# Redesigning a helical minibinder for a Kutzneria DUF222 protein

An arginine stands at one edge of this site, far along the chain from the helices that supply most of the surface. It belongs to our target, a DUF222 domain-containing protein from Kutzneria sp. CA-103260. All structures and binding predictions here came from computation, not measurement.

The target sequence: MEPSGAIVDLLLGANVATLTEEQKLTALVLVHRAIASLHHVRLSLLHEVEDTAEIAMAIHEPEQSMVHQKHRSAMLDRLPRMAELLRRGEIDLRRMETVDDRVVHLAKPELVTQVENALVDLAPSLTRTQLARRTTKAVAEADPLGYDQRRLKAQCR

The starting minibinder, 67 residues long: RNLGELFIEILRHLADLAPLFAGYVSAQLAGDEEAAQEFSRQMAEVSRKLDRTVAEYKRVEAENARQ

Structure prediction before any mutation:
């Protein structure tokens, strides 16, 4: 039996307009979580790929984009507890990237771990904006001198 | 039992496969054969639930079309 073909046919034939509003919300949440798990797969594969030019050609993306995304995939190693949340679909890609953007300049891995540990239990319940704010606070607490320097740079922009 | 409810159940099973597949891929890349086999077993279990729910959806859909 080919269950993937039957599932695709069913999904293509589904009339979303007949779902209740509650069912539409449930469906969106389920899809959102599944997409997060597949992003974990994508990052895991990009981390292993050596030939970014070949992949870029195969999926019709600029090579520079693939190089950037492969570089981004290192966040799975930097933030292993957040990576597990992403694998399980409990946070999405954009929220994980928001955290990674704010810890990439920390010089010591133990500071990154400290920030991650402060966030991991709350992250699933926070919006991207809330998570960004909590990450900035955790970074300031972990590395107060570095935080002051980054804040001054942002004011000059 | 209506088609909307069955559709949501199908989608839930599909959504449950995604984290298991991600776990399977990660275990294979790490060379952790025991973990990969466990994820594979769990995926097979969810796939069986999915197959049963899809079959029920199609049965109900056909019944509704005949009145």
């Amino acid at each position: 039996m080919e269950p993937s073909g039957a599932i695709v046919d069913l999904l293509l034939g589904a009339n979303v307009a007949t779902l209740t509003e509650e069912q539409k919300l449930t469906a969106l949440v389920l899809v959102h979580r599944a997409i997060a798990s597949l992003h974990h797969v994508r990052l895991s594969l990009l981390h292993e790929v050596e030939d970014t030019a070949e992949i870029a050609m195969a999926i019709h993306e600029p090579e520079q984009s693939m190089v950037h995304q492969k570089h981004r995939s290192a966040m799975l190693d930097r933030l292993p507890r957040m990576a597990e949340l992403l694998r399980r679909g409990e946070i999405d890609l954009r929220r994980m990237e928001t955290v990674d953007d704010r810890v990439v300049h920390l010089a010591k891995p133990e500071l990154v771990t400290q920030v991650e540990n402060a966030l991991v239990d709350l992250a699933p319940s926070l919006t991207r904006t809330q998570l960004a704010r909590r990450t900035t606070k955790a970074v300031a607490e972990a590395d107060p001198l570095g935080y002051d320097q980054r804040r001054l740079k942002a004011q000059c922009r | 039992r209506n088609l909307g409810e069955l559709f949501i159940e199908i989608l839930r099973h599909l959504a449950d496969l995604a984290p298991l597949f991600a776990g399977y891929v990660s275990a294979q890349l790490a060379g952790d054969e025991e973990a990969a086999q466990e994820f594979s077993r769990q995926m097979a279990e969810v796939s069986r639930k999915l197959d049963r729910t899809v079959a029920e959806y199609k049965r109900v859909e056909a019944e509704n079309a005949r009145q």

That arginine is the target's R87. The binder's first helix ran from the target's L19 and Q23 past L30 to R87, while its second lay against the target's I7 and L10. Each candidate was built on the current lead, initially the starting design, and compared with it.

## 1. G4P+P19A

In the binder's first helix, G4 grazed the target's L19 and Q23. P19 packed on the target's S37 and R88, and its backbone hydrogen-bonded to R87. The pair was predicted to be tolerated, and the lead stayed. P4 merely brushed the target. A19 lost the S37 packing but kept the rest, suggesting that the proline ring was dispensable.

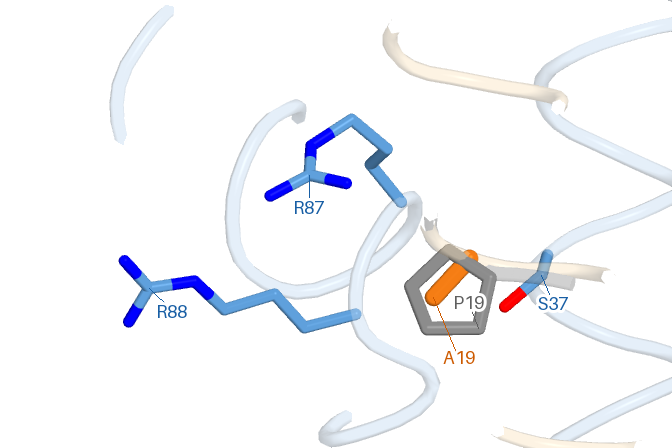
P19A, with the old side chain in gray, the new one in orange and the target's S37, R87 and R88 in blue. These views use one predicted model apiece and draw its polar contacts as dashes; the description keeps to bonds found in a majority of the models.

## 2. G4P+D51E

Here the lightly touching G4 changed alongside D51, a second-helix residue that skimmed the target's P3. Predicted affinity held level. E51 found no steady partner, so lengthening the acid apparently offered nothing beside a nonpolar proline.

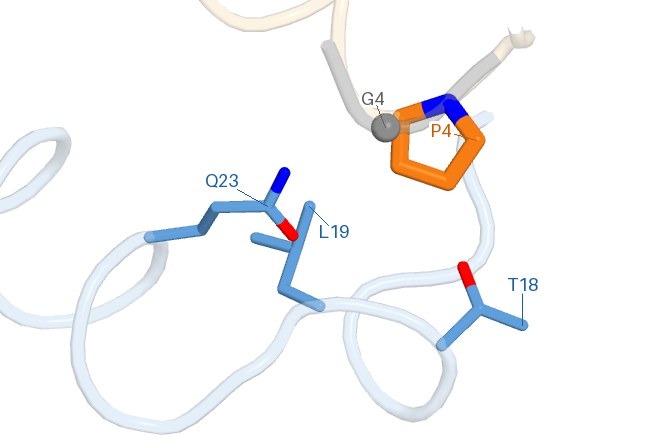
G4P beside the target's T18, L19 and Q23.

## 3. R12E+P19S

The binder's R12 lay on the target's L30, and P19 on its S37 and R88. These changes were predicted to be tolerated. E12 still packed on L30, probably through its methylene groups. S19 added hydrogen bonds to the target's R87, but packing was lost here and elsewhere, perhaps cancelling any gain.

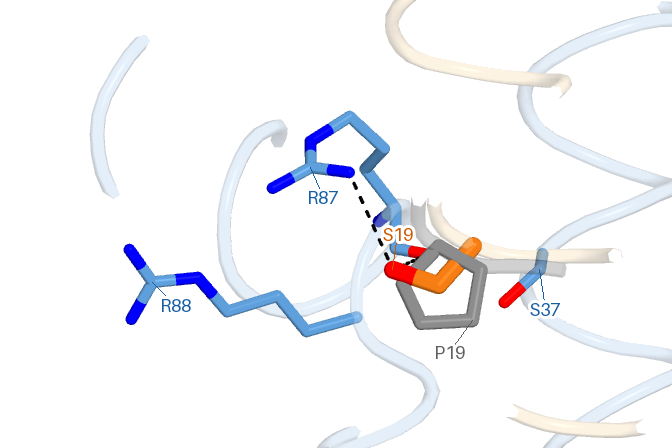
P19S with the target's S37, R87 and R88.

## 4. G4P+D51N

Both binder residues were peripheral, G4 near the target's L19 and Q23, and D51 near its P3. Predicted binding was essentially unchanged. N51 only grazed P3, so removing the charge had created no new packing.

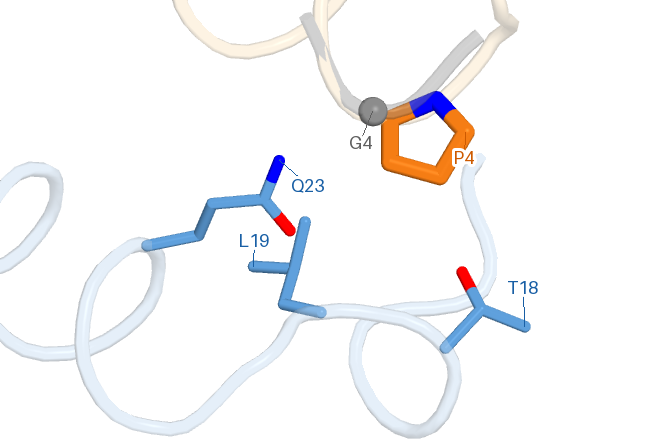
G4P near the target's T18, L19 and Q23.

## 5. P19A+K58Y

P19 sat against the target's S37, R87 and R88, while K58, in the second helix, scarcely reached its A6. The pair was predicted to strengthen binding and became the current lead.

Y58 packed on the target's L10 and hydrogen-bonded to the backbone of A6 and L10, while A19 kept its bond to R87. Tyrosine offers both a nonpolar ring and a hydroxyl, which suits a leucine beside accessible backbone. It was the likelier contributor, although neither change was tested alone.

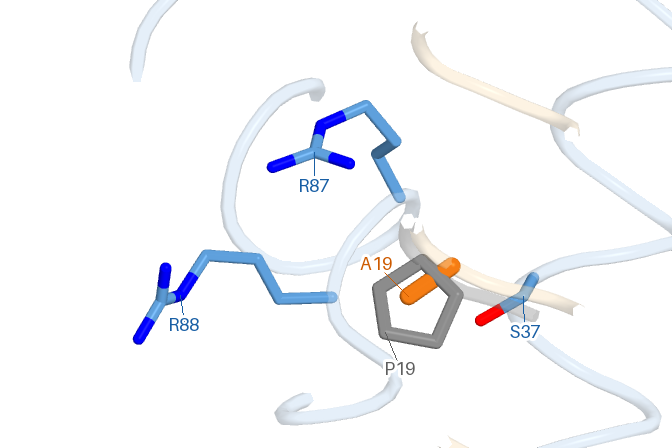
P19A facing the target's S37, R87 and R88.

## 6. L29A

The binder's L29, in the first helix, rested on the target's S44 and E48. Trimming it was predicted to be tolerated, and the lead kept leucine. A29 retained only the E48 contact; a large greasy side chain probably earned little on this polar patch.

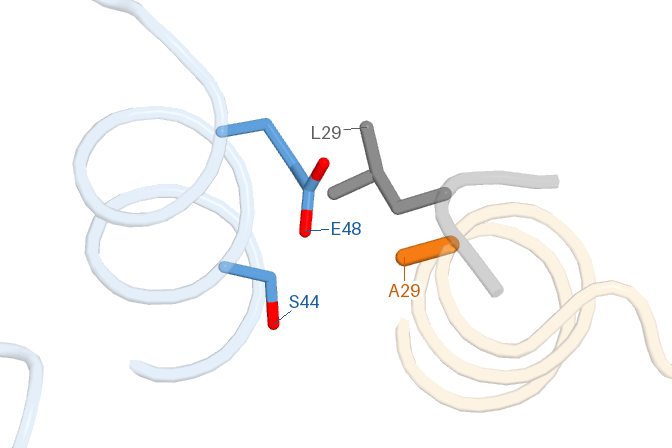
L29A against the target's S44 and E48.

## 7. A19S+Y58N

A19 engaged the target's R87 and R88, and Y58 its A6 and L10. Predicted affinity fell. S19 made extra hydrogen bonds to R87, but N58 lost the tyrosine's bonds and hardly reached L10. Since serine had been tolerated in candidate 3, the missing tyrosine was the more plausible cause.

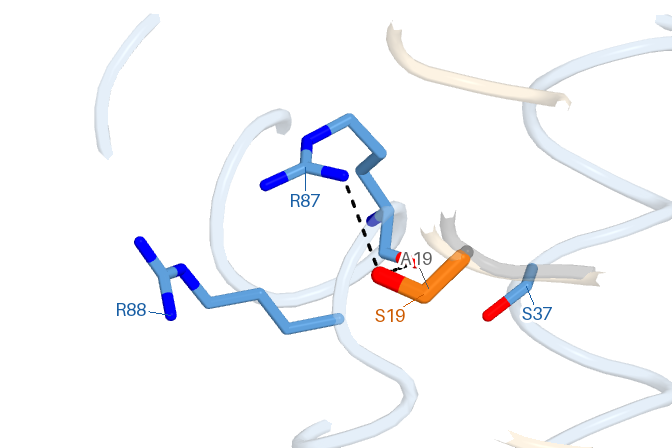
A19S beside the target's S37, R87 and R88.

## 8. G4P

Now G4, at the fringe of the target's L19 and Q23, changed alone. This was predicted to be damaging. P4 added only a faint touch on the target's T18, as it had in the tolerated pairs on the starting design. The contacts did not explain the difference.

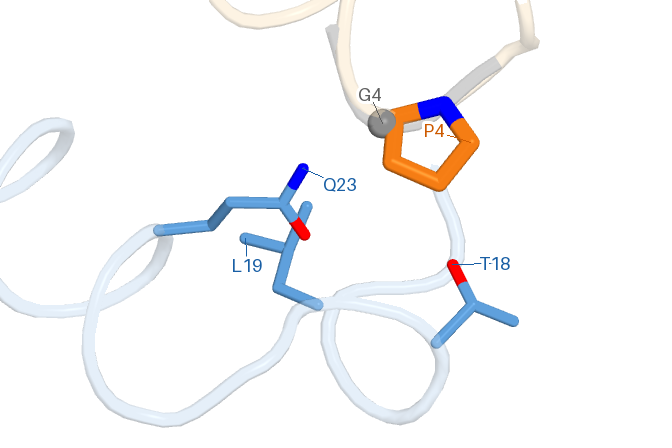
G4P with the target's T18, L19 and Q23.

## 9. F7G+Y57H

The binder's F7 nestled among the target's L10, L11, A14, V16 and L19, and Y57 leaned on that same L10. The changes were predicted to weaken binding. H57 preserved its packing, but G7 barely met the target's L11, and the binder's Y58 lost its bond to L10. Emptying the hydrophobic pocket probably mattered most, and glycine may also have loosened the helix.

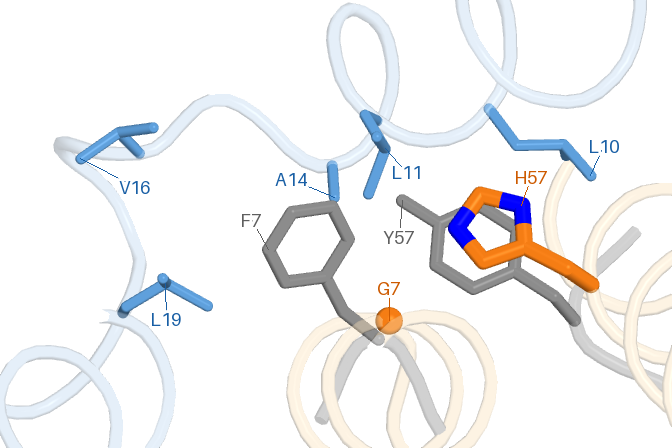
F7G+Y57H among the target's L10, L11, A14, V16 and L19.

## 10. A22K

A22, in the binder's first helix, fitted against the target's H40 and R87. Predicted affinity fell sharply. No reliable bound arrangement emerged, so there were no new contacts to read. A long, positive lysine probably crowded this spot and may have been repelled by the arginine.

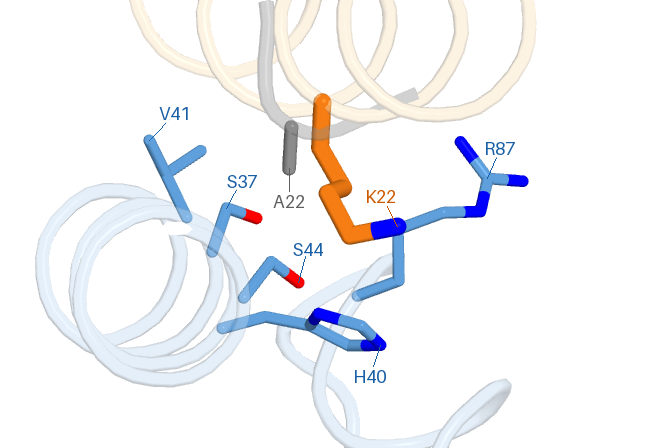
A22K near the target's S37, H40, V41, S44 and R87.

## 11. R12E+V54S

R12 packed on the target's L30, and V54, in the second helix, on its L10. The pair was predicted to be damaging. E12 held its contact, as in candidate 3, whereas S54 left L10 and only brushed the target's I7. A small polar residue likely covered this nonpolar patch poorly.

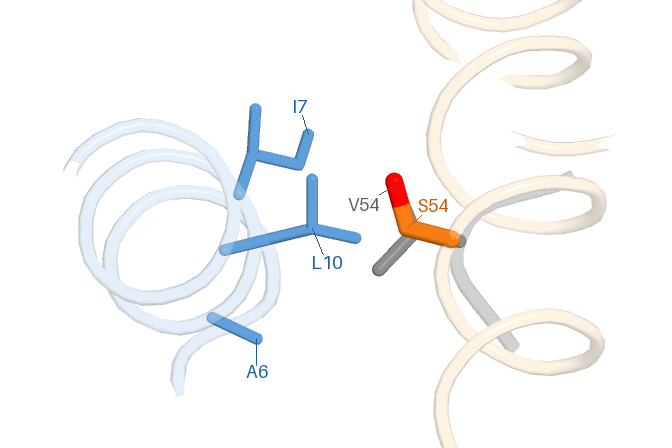
V54S facing the target's A6, I7 and L10.

## 12. A22S+V54A

A22 touched the target's H40 and R87, while V54 covered its L10. Predicted binding weakened. S22 gained a hydrogen bond to H40, but A54 only skimmed the target's I7 and L10, and the binder's F7 lost the target's V16. Lost packing may have outweighed the new bond, though the two changes could not be separated.

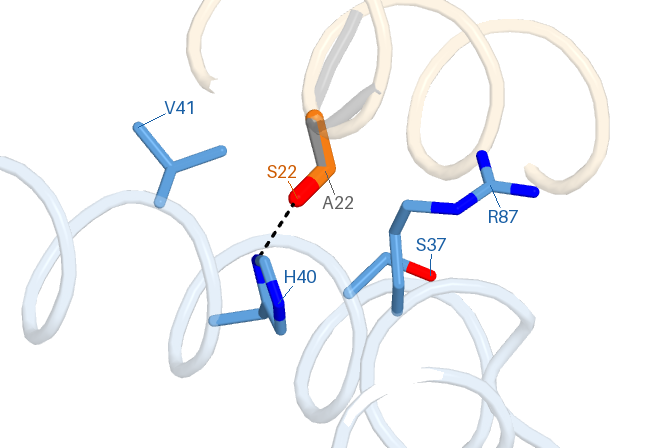
A22S with the target's S37, H40, V41 and R87.

## 13. I10V

The binder's I10, in the first helix, packed on the target's L10. Shortening it by one carbon was predicted to be advantageous, and this candidate became the current lead. V10 touched the leucine only lightly, so the contacts did not account for the gain. One possibility is that it eased crowding among the binder residues around that leucine.

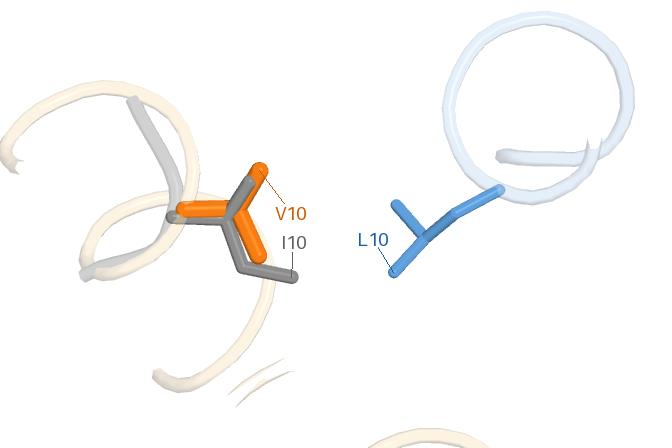
I10V beside the target's L10.

## 14. A19Y+Y57L

A19 bonded through its backbone to the target's R87 and packed on R88; Y57 lay on the target's L10. The changes were predicted to be severely damaging, and the complex could not be modelled with confidence. Position 19 had accepted proline, alanine and serine, so tyrosine may have been too bulky, but L57 could also have contributed.

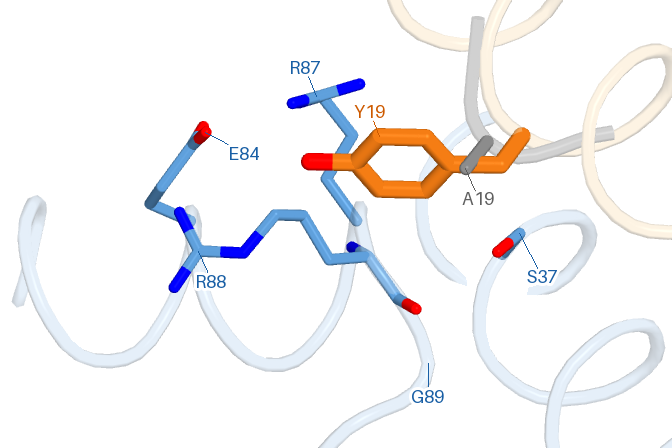
A19Y, laid onto the earlier design's pose, with the target's S37, E84, R87, R88 and G89.

## 15. G4P+Y58K

G4 grazed the target's L19 and Q23, while Y58 gripped its A6 and L10. Predicted affinity dropped. K58 made only glancing contact with the target's A6, D9 and L10, losing the hydrogen bonds. That fitted a role for tyrosine, but G4P alone had already been unfavorable.

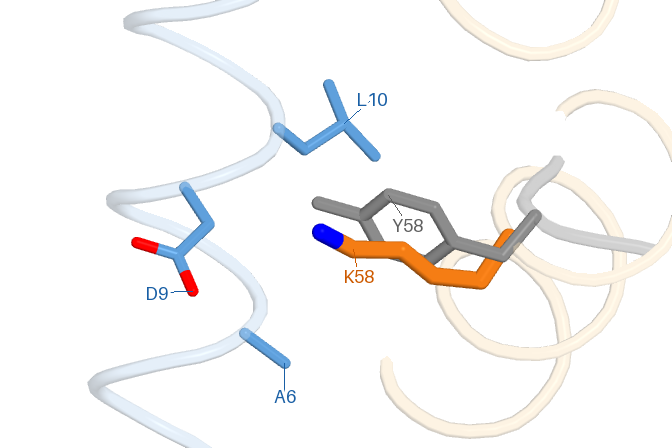
Y58K near the target's A6, D9 and L10.

## 16. G4P+V54A

The peripheral G4 changed together with V54, which now packed on the target's A6 and L10. The pair was predicted to weaken binding. A54 barely reached the target's I7 and L10, although the binder's V10 gained packing on that leucine. Alanine again looked too short, with proline again a competing explanation.

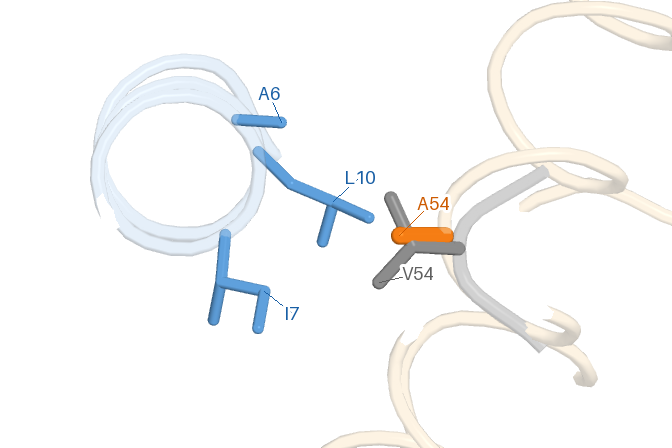
V54A with the target's A6, I7 and L10.

## 17. L14K+D51I

The binder's L14, in the first helix, packed on the target's L11, and D51 skimmed its P3. Predicted affinity fell steeply. K14 still met L11, but I51 had no steady contact, and the binder's F7 and V54 each lost some packing. Placing a charge against a hydrophobic surface was the likelier problem, though it was not isolated.

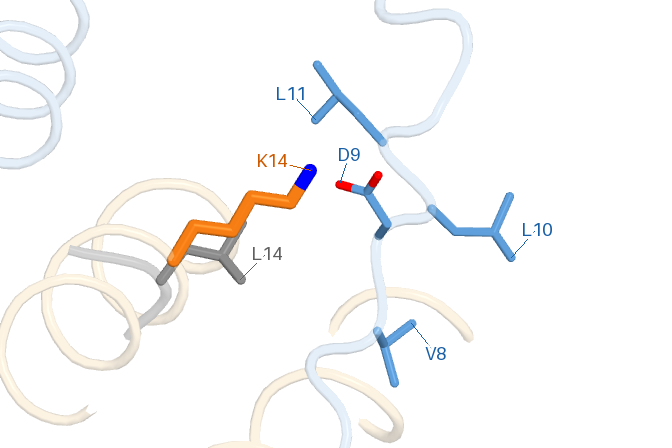
L14K beside the target's V8, D9, L10 and L11.

## 18. E5D+D16W

In the first helix, E5 brushed the target's Q23 and D16 its R33. These changes were predicted to be tolerated, leaving the lead in place. D5 hydrogen-bonded to Q23, W16 found no lasting partner, and the binder's V54 gained the target's I7. An exposed hydrogen bond competes with water, which may be why it brought no evident benefit.

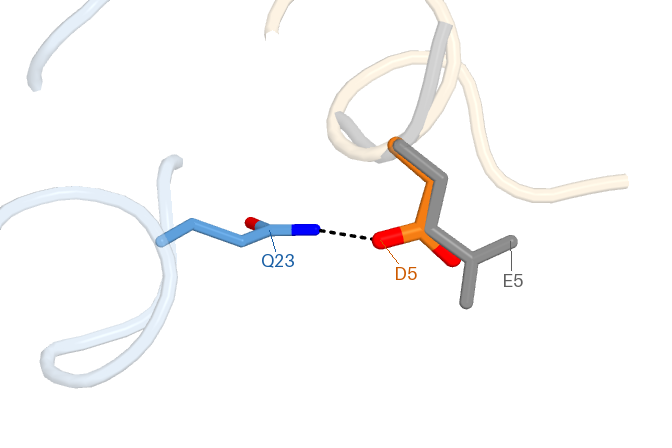
E5D next to the target's Q23.

## 19. Q28E+D51Q

The binder's Q28 had no steady target contact, and D51 barely touched the target's P3. The pair was predicted to strengthen binding and became the current lead. E28 remained without a partner, while Q51 packed on P3 and V54 reached the target's I7. Glutamine's length and neutrality together may have suited the proline, since glutamate, asparagine and isoleucine had not packed there. A longer-range charge effect from E28 remained possible.

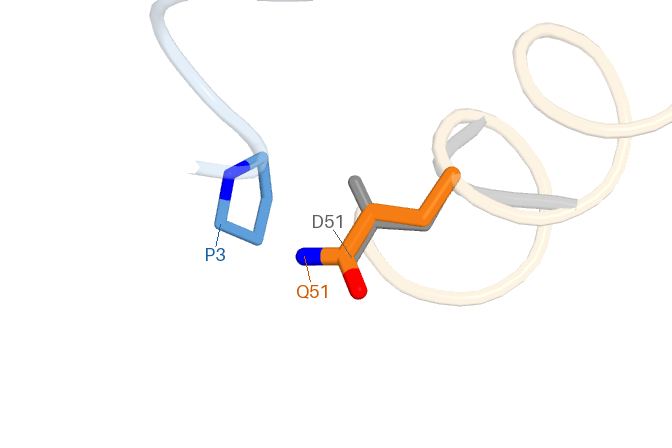
D51Q against the target's P3.

## What this target wants

The best design was candidate 19, carrying I10V+P19A+Q28E+D51Q+K58Y. Its interface was modelled confidently, and its predicted binding was far stronger than at the start.

The final sequence: RNLGELFIEVLRHLADLAALFAGYVSAELAGDEEAAQEFSRQMAEVSRKLQRTVAEYYRVEAENARQ

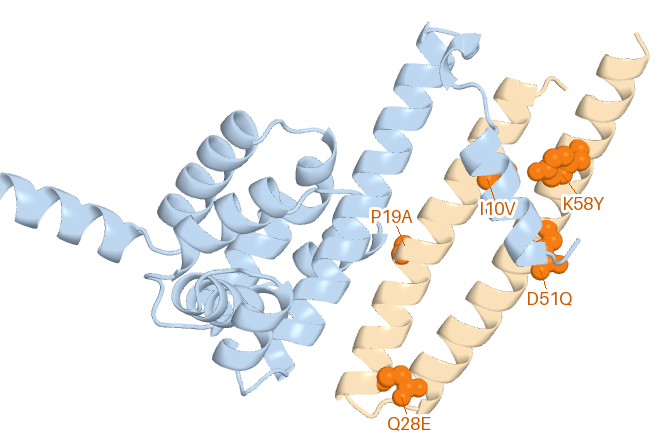
The final complex, with the target in pale blue, the binder in pale orange and side chains that differ from the start as orange spheres.

The predictions favored close nonpolar coverage of the target's L10 and its neighbors. On the binder, that meant a large hydrophobic residue at 7, leucine at 14, valine at 54 and a tyrosine at 58 able to reach the target's backbone. Most of this evidence came from paired changes. Valine was preferred to isoleucine at binder position 10, and glutamine at 51, accompanied by E28, extended the packing to the target's P3. The binder's I8, L11, A18, F21, F39 and L50 also packed against the target but were never varied.

Near the target's R87, the predictions favored compact residues: alanine at binder position 22, and a small side chain at 19 that preserved the backbone hydrogen bond. They argued against lysine at 22 and, less directly, against bulk at 19, charge at 14 and shrinking 7, 54 or 58. Proline at 4 was unfavorable once the design had improved, and extra hydrogen bonds did not reliably make up for lost packing.